# Antibody variants against an archaeal pyridoxamine 5'-phosphate oxidase N-terminal domain-containing protein

Target sequence: MVKFTPKEIKFLKANEGCRVATSADDNPHISPVTYYFEDGYFYFATDYDTKKYFNLKKNKNIAISVDIYNPGKHKGVVVQGVSTFIEKGSEFKRLYDIFYKNFAWVRAMAWKEGEAPFVKITPKKKASWGIG

Starting antibody Fv: VH: EVQLVQSGAEVKKPGSSVKVSCKASGGYSGIATLSWVRQAPGQGLEWMGAIAARAGSTNYAQKFQGRVTITADESTSTAYMELSSLRSEDTAVYYCARVSIISRLFSYWGQGTLVTVSS VL: NFMLTQPHSVSESPGKTVTISCTRSSGSIGGLYVQWYQQRPGSAPTTVIYENNKRASGVPDRFSGSIDSSSNSASLTISGLKTEDEADYYCQSFDSSTRYTVFGGGTKLTVL

This is the structural model for those sequences.
Amino acid sequence: MVKFTPKEIKFLKANEGCRVATSADDNPHISPVTYYFEDGYFYFATDYDTKKYFNLKKNKNIAISVDIYNPGKHKGVVVQGVSTFIEKGSEFKRLYDIFYKNFAWVRAMAWKEGEAPFVKITPKKKASWGIG
Amino acid sequence: EVQLVQSGAEVKKPGSSVKVSCKASGGYSGIATLSWVRQAPGQGLEWMGAIAARAGSTNYAQKFQGRVTITADESTSTAYMELSSLRSEDTAVYYCARVSIISRLFSYWGQGTLVTVSS
Amino acid sequence: NFMLTQPHSVSESPGKTVTISCTRSSGSIGGLYVQWYQQRPGSAPTTVIYENNKRASGVPDRFSGSIDSSSNSASLTISGLKTEDEADYYCQSFDSSTRYTVFGGGTKLTVL
């Protein structure tokens, strides 16, 4: 299991936006998502008919970057890992409740099982800079 | 690019039913959530209901409860809206639209299907 | 559930600025996202603004959306008005209690 340093964990918990990289058929795709970091895992939601969902169905390899760009003060954490979908059941409900609690846009848009999945990222490699 | 293509115009008698199809073409994951919206001549947009195709779950506006049935076939990327017990006031253009669950945006609209109910 | 009320029509001259309001009858306008659609005669609606204030792809930056909590309304603002902007405009939101989609009544924009 990839272990994050205390400073990396603090950084990841203080941020909520990232760039997610997916690919299928040697065609990469990158898009912004809201993420939640918990116990070394990353979670985000997507619609069932997005390019990232399509790519991850064919290729579960995934990368993310959480960074703050300030000239002279770049910092970030990058992760390569594998994805799994969480579409229903107690884990879906647990994640939905977490997202509902932590993100105003989730409270505004409310959804149920079968409308959109969560994606769980299990890290395999990580790197960071500017964090300590 | 995903497009939503609907079935052609229909002329129906009062008391009958109509079933309008909506096929997602060019897509790679089929249909996710589709909504049906109608627009009577000279009037505004009226939401009828939606389906989350993967779960088969539906939600219908109260006005149409008991008269509308929305279904989907993921294998053909096609949704259907059936409206029964047709009346003259059901004369309208019927649209299907893809709905983003994350924002509830109607991101793609079909071309519309005119349904005329006349005696 | 709630209603979204828009003016029936608005008009303004080319080059000027117009604002179309969308007032929510109950509950907070800021509680859920507001979208705006443009519809030209004989055509399906197309998105102009989503998630309160984000422009859809290809929409000029002279279109903007905003939320005003004090009047419990959303607004679509079109600056530098062009004759091609003449259309019907609809706001849309989502009722989280019923899970219904709610459209405003629509506003006919005339560009004189």

All structures and binding outcomes described here were computed, and none was measured.

## Round 1: L:R99D

The mutation L:R99D, in CDR-L3, ranked far lower than the starting design, which remained the baseline. (H: and L: mark the antibody's heavy and light chains, target residues have no prefix, and each chain is numbered sequentially.)

The arginine had formed a salt bridge with E115, hydrogen-bonded to the A110 backbone and rested against K112 despite their like charges. The variant could not be placed reliably on the target. Aspartate might seem a better neighbour for K112, but losing arginine's reach and its bonds to this loop probably mattered more.

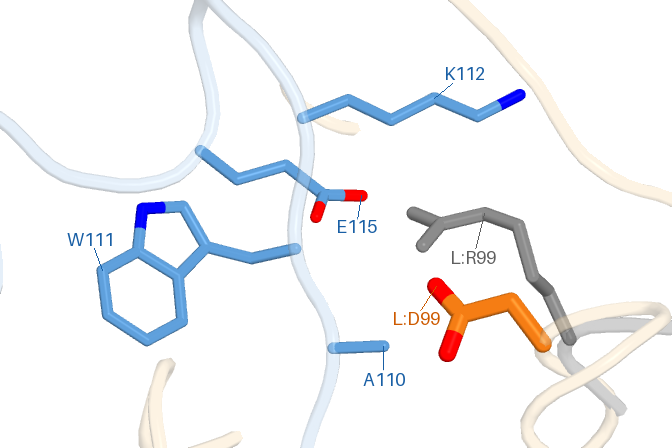
L:R99D, overlaid on the baseline pose near A110, K112 and E115, with the old side chain gray, the new one orange and target residues blue. These views use one predicted model apiece and draw its polar contacts as dashes; the text goes by what most predictions agree on, which may be fewer bonds.

## Round 2: H:R98H, H:I101R and L:L32Q

Predicted affinity was far lower with H:R98H and H:I101R in CDR-H3 and L:L32Q in CDR-L1, and none was kept.

H:R98 had paired with D47 and D49, H:I101 had lain against W111 and E115 while its backbone bonded to D47, and L:L32 had covered A108 and M109. No dependable complex emerged. Making hydrophobic positions polar may have been costly, but the mutations' effects could not be separated.

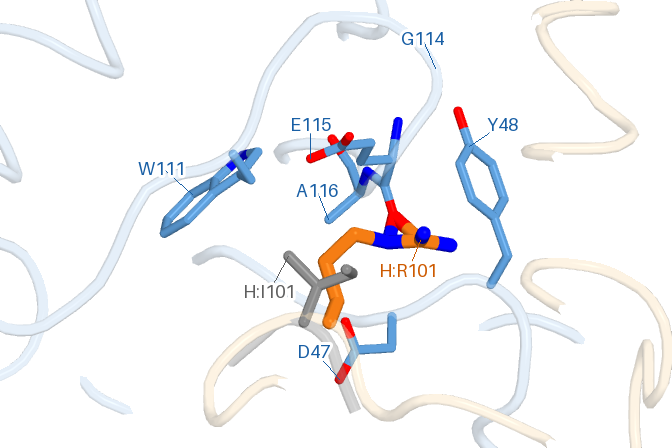
H:I101R beside D47, W111 and E115.

## Round 3: H:R98H, H:S100G and L:Y33F

Combining H:R98H and H:S100G in CDR-H3 with L:Y33F in CDR-L1 left the ranking about the same, so the baseline stayed.

The H:R98 salt bridges and the hydrogen bond from H:S100 to D47 gave way to marginal contacts, while L:F33 kept M109 but lost W105. Elsewhere, H:I102 gained a backbone hydrogen bond to D47 and packing against D47 and A116, which may have compensated. Tolerance of H:R98H here suggested that the other mutations drove the fall in round 2.

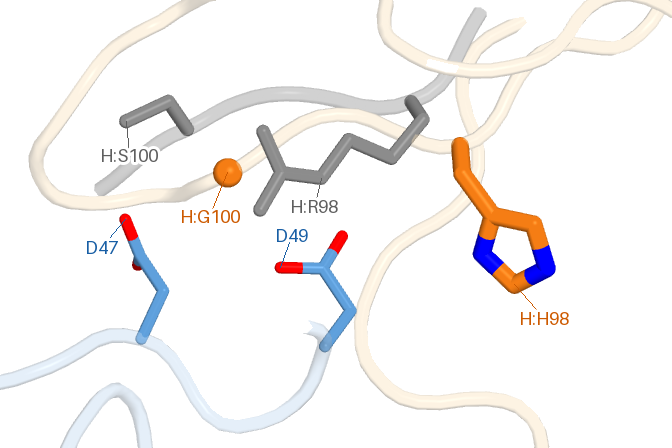
H:R98H and H:S100G with D47 and D49.

## Round 4: H:R54W, L:L32F and L:Y33N

A variant carrying H:R54W in CDR-H2, along with L:L32F and L:Y33N, ranked far lower and was set aside.

H:R54 had lain against Y48, hydrogen-bonded to Y53 and formed a salt bridge with E87. The light-chain pair had covered W105, A108 and M109 on a target helix. With the variant's binding mode uncertain, the damage could have arisen at either patch.

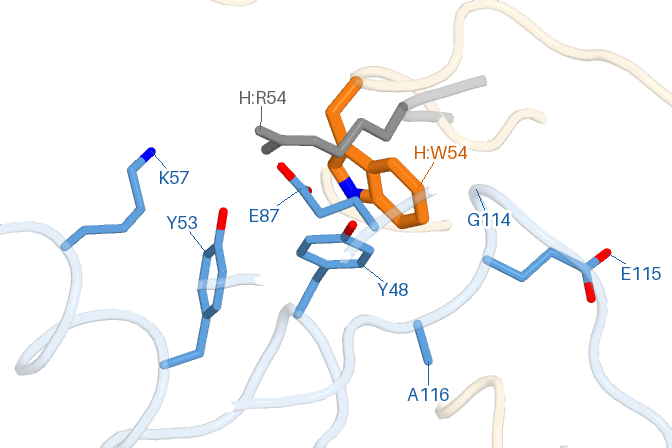
H:R54W among Y48, Y53, K57 and E87.

## Round 5: H:S29D

H:S29D, in CDR-H1, ranked higher and became the baseline.

Serine had hydrogen-bonded to the Y48 backbone, whereas aspartate only grazed Y53 and F54. H:I102 gained a backbone hydrogen bond to D47, but H:R98 lost its salt bridge to that residue, and some packing against Y48 and A108 disappeared. These contacts did not clearly explain the gain.

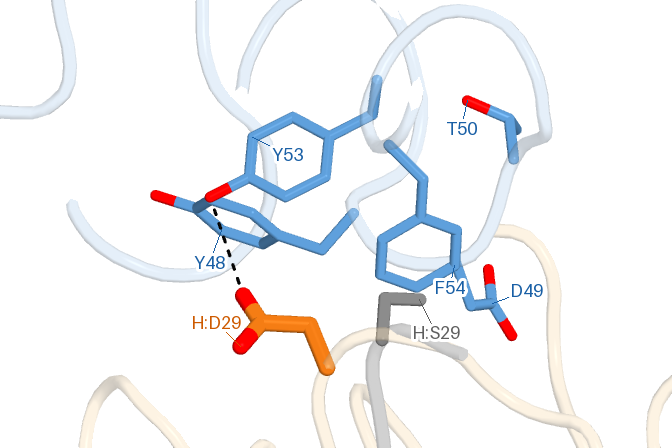
H:S29D near Y48, D49, Y53 and F54.

## Round 6: H:S57K

With H:S57K in CDR-H2, predicted affinity was far lower than the new baseline's, and serine was retained.

The serine had only brushed E115. Lysine could in principle pair with that glutamate, yet the variant had no trustworthy placement. A long side chain may not have fitted there, although the contacts offered no firm explanation.

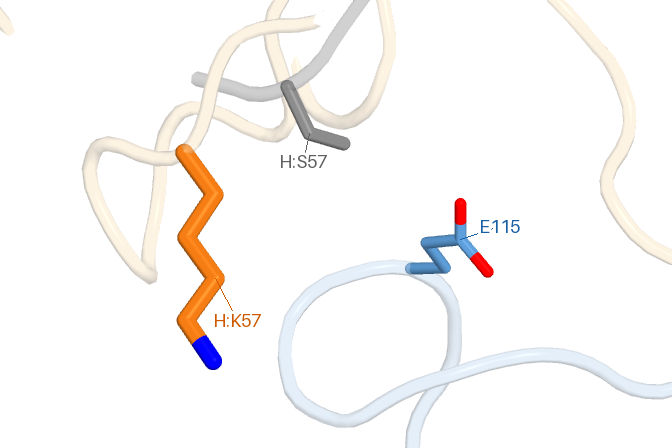
H:S57K next to E115.

## Round 7: H:R104M

The CDR-H3 mutation H:R104M ranked far lower and was dropped.

Methionine still lay against M109, but arginine's hydrogen bonds to the M109 and A110 backbone were gone. L:Y33 also lost contact with M109, and L:R99 its packing against K112. Backbone carbonyls at a helix end are good partners for a positively charged donor, and hydrophobic contact apparently could not substitute.

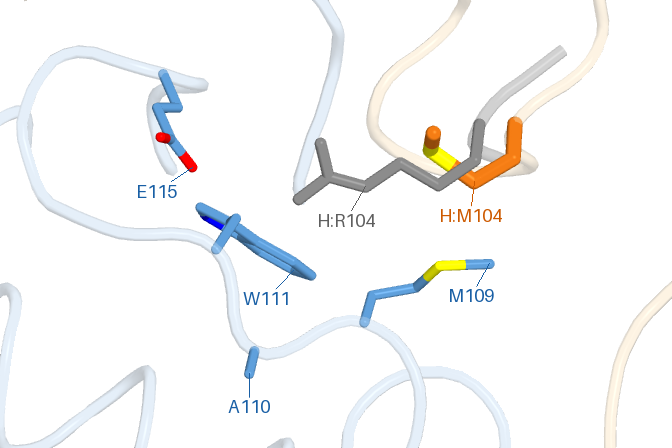
H:R104M with M109, A110, W111 and E115.

## Round 8: H:I101K

Predicted affinity was far lower for H:I101K, leaving the baseline unchanged.

Isoleucine had nestled against W111, E115 and A116, with its backbone bonded to D47. The lysine variant yielded no reliable complex. As with arginine in round 2, the likely lesson was that this site suited a compact nonpolar group, despite the acidic residues nearby.

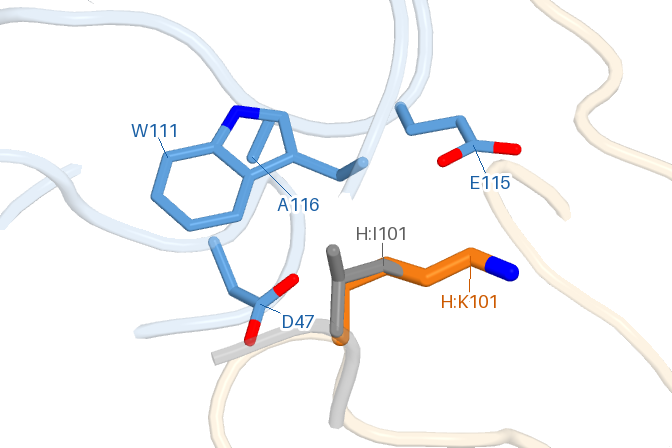
H:I101K amid D47, W111, E115 and A116.

## Round 9: H:R54L

On its own, H:R54L ranked far lower, so arginine stayed.

In this baseline, H:R54 had contacted Y48 and formed a salt bridge with E87. The variant's position on the target was unresolved. Leucine, like tryptophan in round 4, offered hydrophobic surface without charge, suggesting that this position needed arginine's long, polar reach.

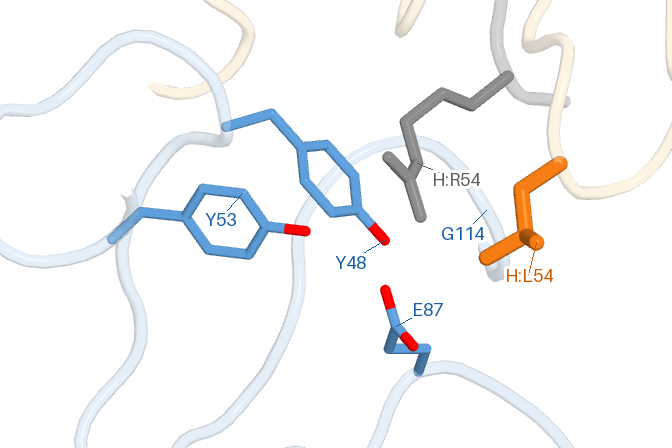
H:R54L near Y48, Y53 and E87.

## Round 10: H:I102W

H:I102W, in CDR-H3, gave lower predicted affinity and was not carried forward.

Tryptophan touched the same residues as isoleucine, namely A45, T46, D47, W105 and W111, but the backbone hydrogen bond to D47 was lost. Neighbouring H:I101 lost its packing against A116, and H:R104 against M109. The bulky ring seemed to fit only by displacing the loop around it.

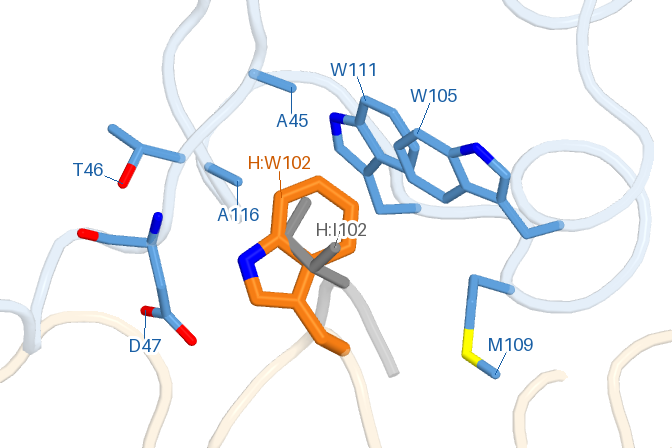
H:I102W among A45, T46, D47, W105 and W111.

## Round 11: L:R99M

The L:R99M variant ranked far lower, and the baseline stood.

No credible pose was obtained, and methionine's side chain could supply neither the salt bridge to E115 nor the hydrogen bond to the A110 backbone. Since a neutral replacement also fared badly, the result in round 1 probably reflected the loss of arginine, beyond any repulsion of aspartate by E115.

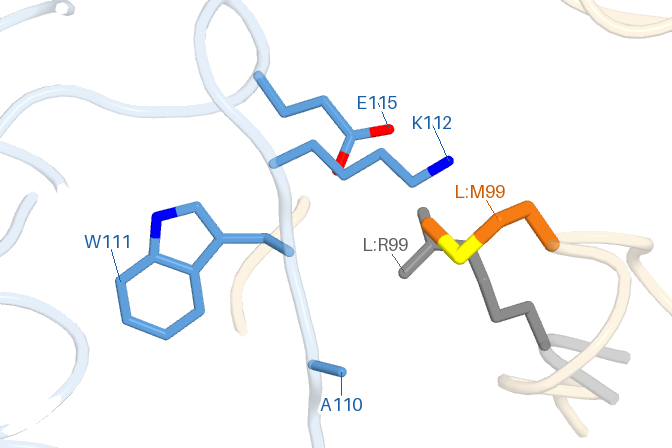
L:R99M beside A110, K112 and E115.

## Round 12: L:S96A

Predicted affinity was higher with L:S96A in CDR-L3, which joined H:S29D in the baseline.

Serine had made only glancing contact with R107, A108 and A110. Alanine settled against A108, with no contact changes elsewhere. A methyl group plausibly suited this small nonpolar surface better than a hydroxyl with no bonding partner on the target.

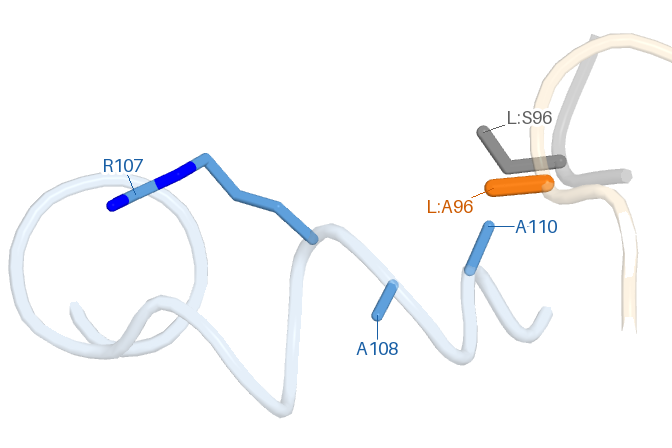
L:S96A with R107, A108 and A110.

## Round 13: H:D29S, H:I101V and H:I102L

Together, H:D29S, H:I101V and H:I102L ranked higher, and all three entered the baseline.

H:D29 had by then come to lie against Y48 and D49, with a backbone hydrogen bond to D49, whereas the restored serine only skimmed that region. H:V101 preserved the isoleucine's contacts. H:L102 kept its predecessor's packing and backbone bond to D47 while also reaching A45, and H:R104 regained a salt bridge with E115. Modest aliphatic reshaping may have seated CDR-H3 better, but no single mutation could be credited.

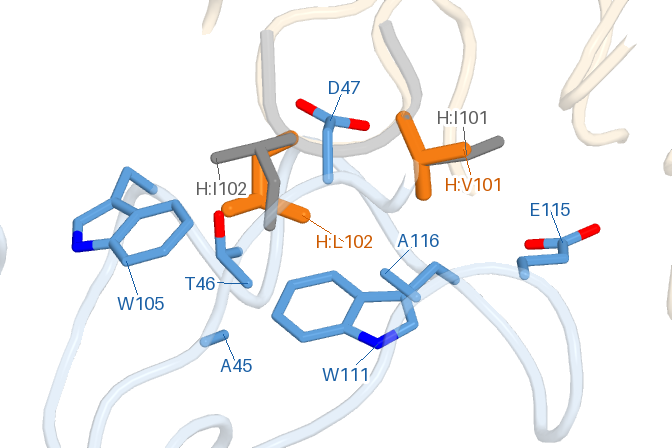
H:I102L and H:I101V against A45, D47, W105, W111 and E115.

## Round 14: H:S103D

Introducing H:S103D into CDR-H3 made predicted affinity far lower, and it was discarded.

Serine and aspartate alike scarcely reached M109, and the only contact lost was between H:V101 and A116. That hardly accounted for so large a fall. One possibility was the cost of holding a negative charge beside a nonpolar part of the interface.

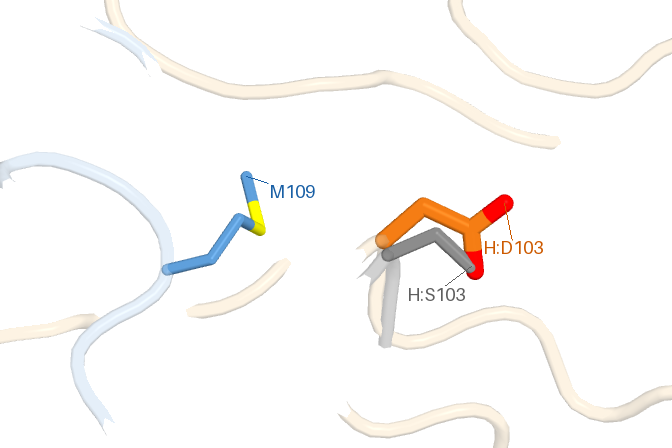
H:S103D next to M109.

## Round 15: H:R98S, H:V101L and H:L102D

The combination of H:R98S, H:V101L and H:L102D ranked far lower and was not adopted.

The baseline had a salt bridge from H:R98 to D49, with H:V101 and H:L102 packed around W111. The variant could not be positioned with confidence. Burying aspartate between tryptophans and beside D47 was a plausible cause, though this round did not isolate it.

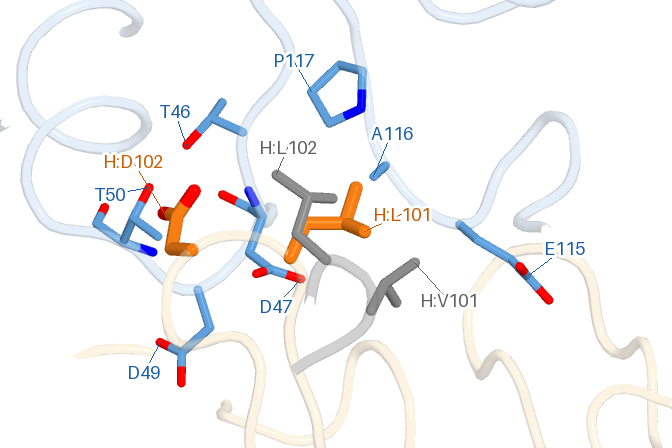
H:L102D and H:V101L, overlaid on the baseline pose near T46, D47, E115 and A116.

## What the predictions favored

The best design came from round 13 and ranked far higher than the start. It differed by H:I101V, H:I102L and L:S96A, with H:S29 restored, and its interface was predicted with confidence.

Final design: VH: EVQLVQSGAEVKKPGSSVKVSCKASGGYSGIATLSWVRQAPGQGLEWMGAIAARAGSTNYAQKFQGRVTITADESTSTAYMELSSLRSEDTAVYYCARVSVLSRLFSYWGQGTLVTVSS VL: NFMLTQPHSVSESPGKTVTISCTRSSGSIGGLYVQWYQQRPGSAPTTVIYENNKRASGVPDRFSGSIDSSSNSASLTISGLKTEDEADYYCQSFDASTRYTVFGGGTKLTVL

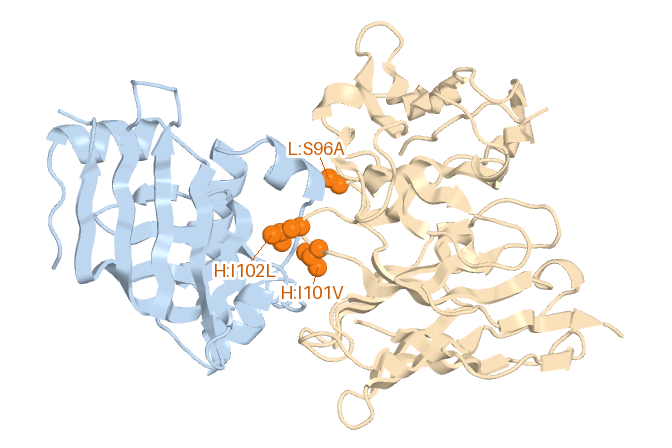
The final complex, with the target pale blue, the antibody pale orange and the side chains that differ from the start as orange spheres.

At the centre of the interface, the predictions favored compact aliphatic residues, H:V101 and H:L102, packed around W111 with their backbones hydrogen-bonded to D47. Around them, arginine was preferred at H:R54 beside Y48 and Y53, and at H:R104 and L:R99, which engaged E115 and the backbone of M109 and A110, respectively.

A small nonpolar residue, L:A96, suited A108. Aromatic residues completed the modelled interface, with H:Y28 against K51 and F54, and L:Y33 and L:F94 against M109, although none was tested alone. The polar contacts of H:R98 and H:S100 appeared more negotiable.

The predictions disfavored replacing H:R54, H:R104 or L:R99, and putting lysine in place of H:V101 or H:S57, tryptophan in place of H:L102, or aspartate in place of H:S103. An opposite charge nearby was not enough to justify a new charged residue. Overall, they favored keeping the anchoring arginines and making small adjustments to nonpolar fit.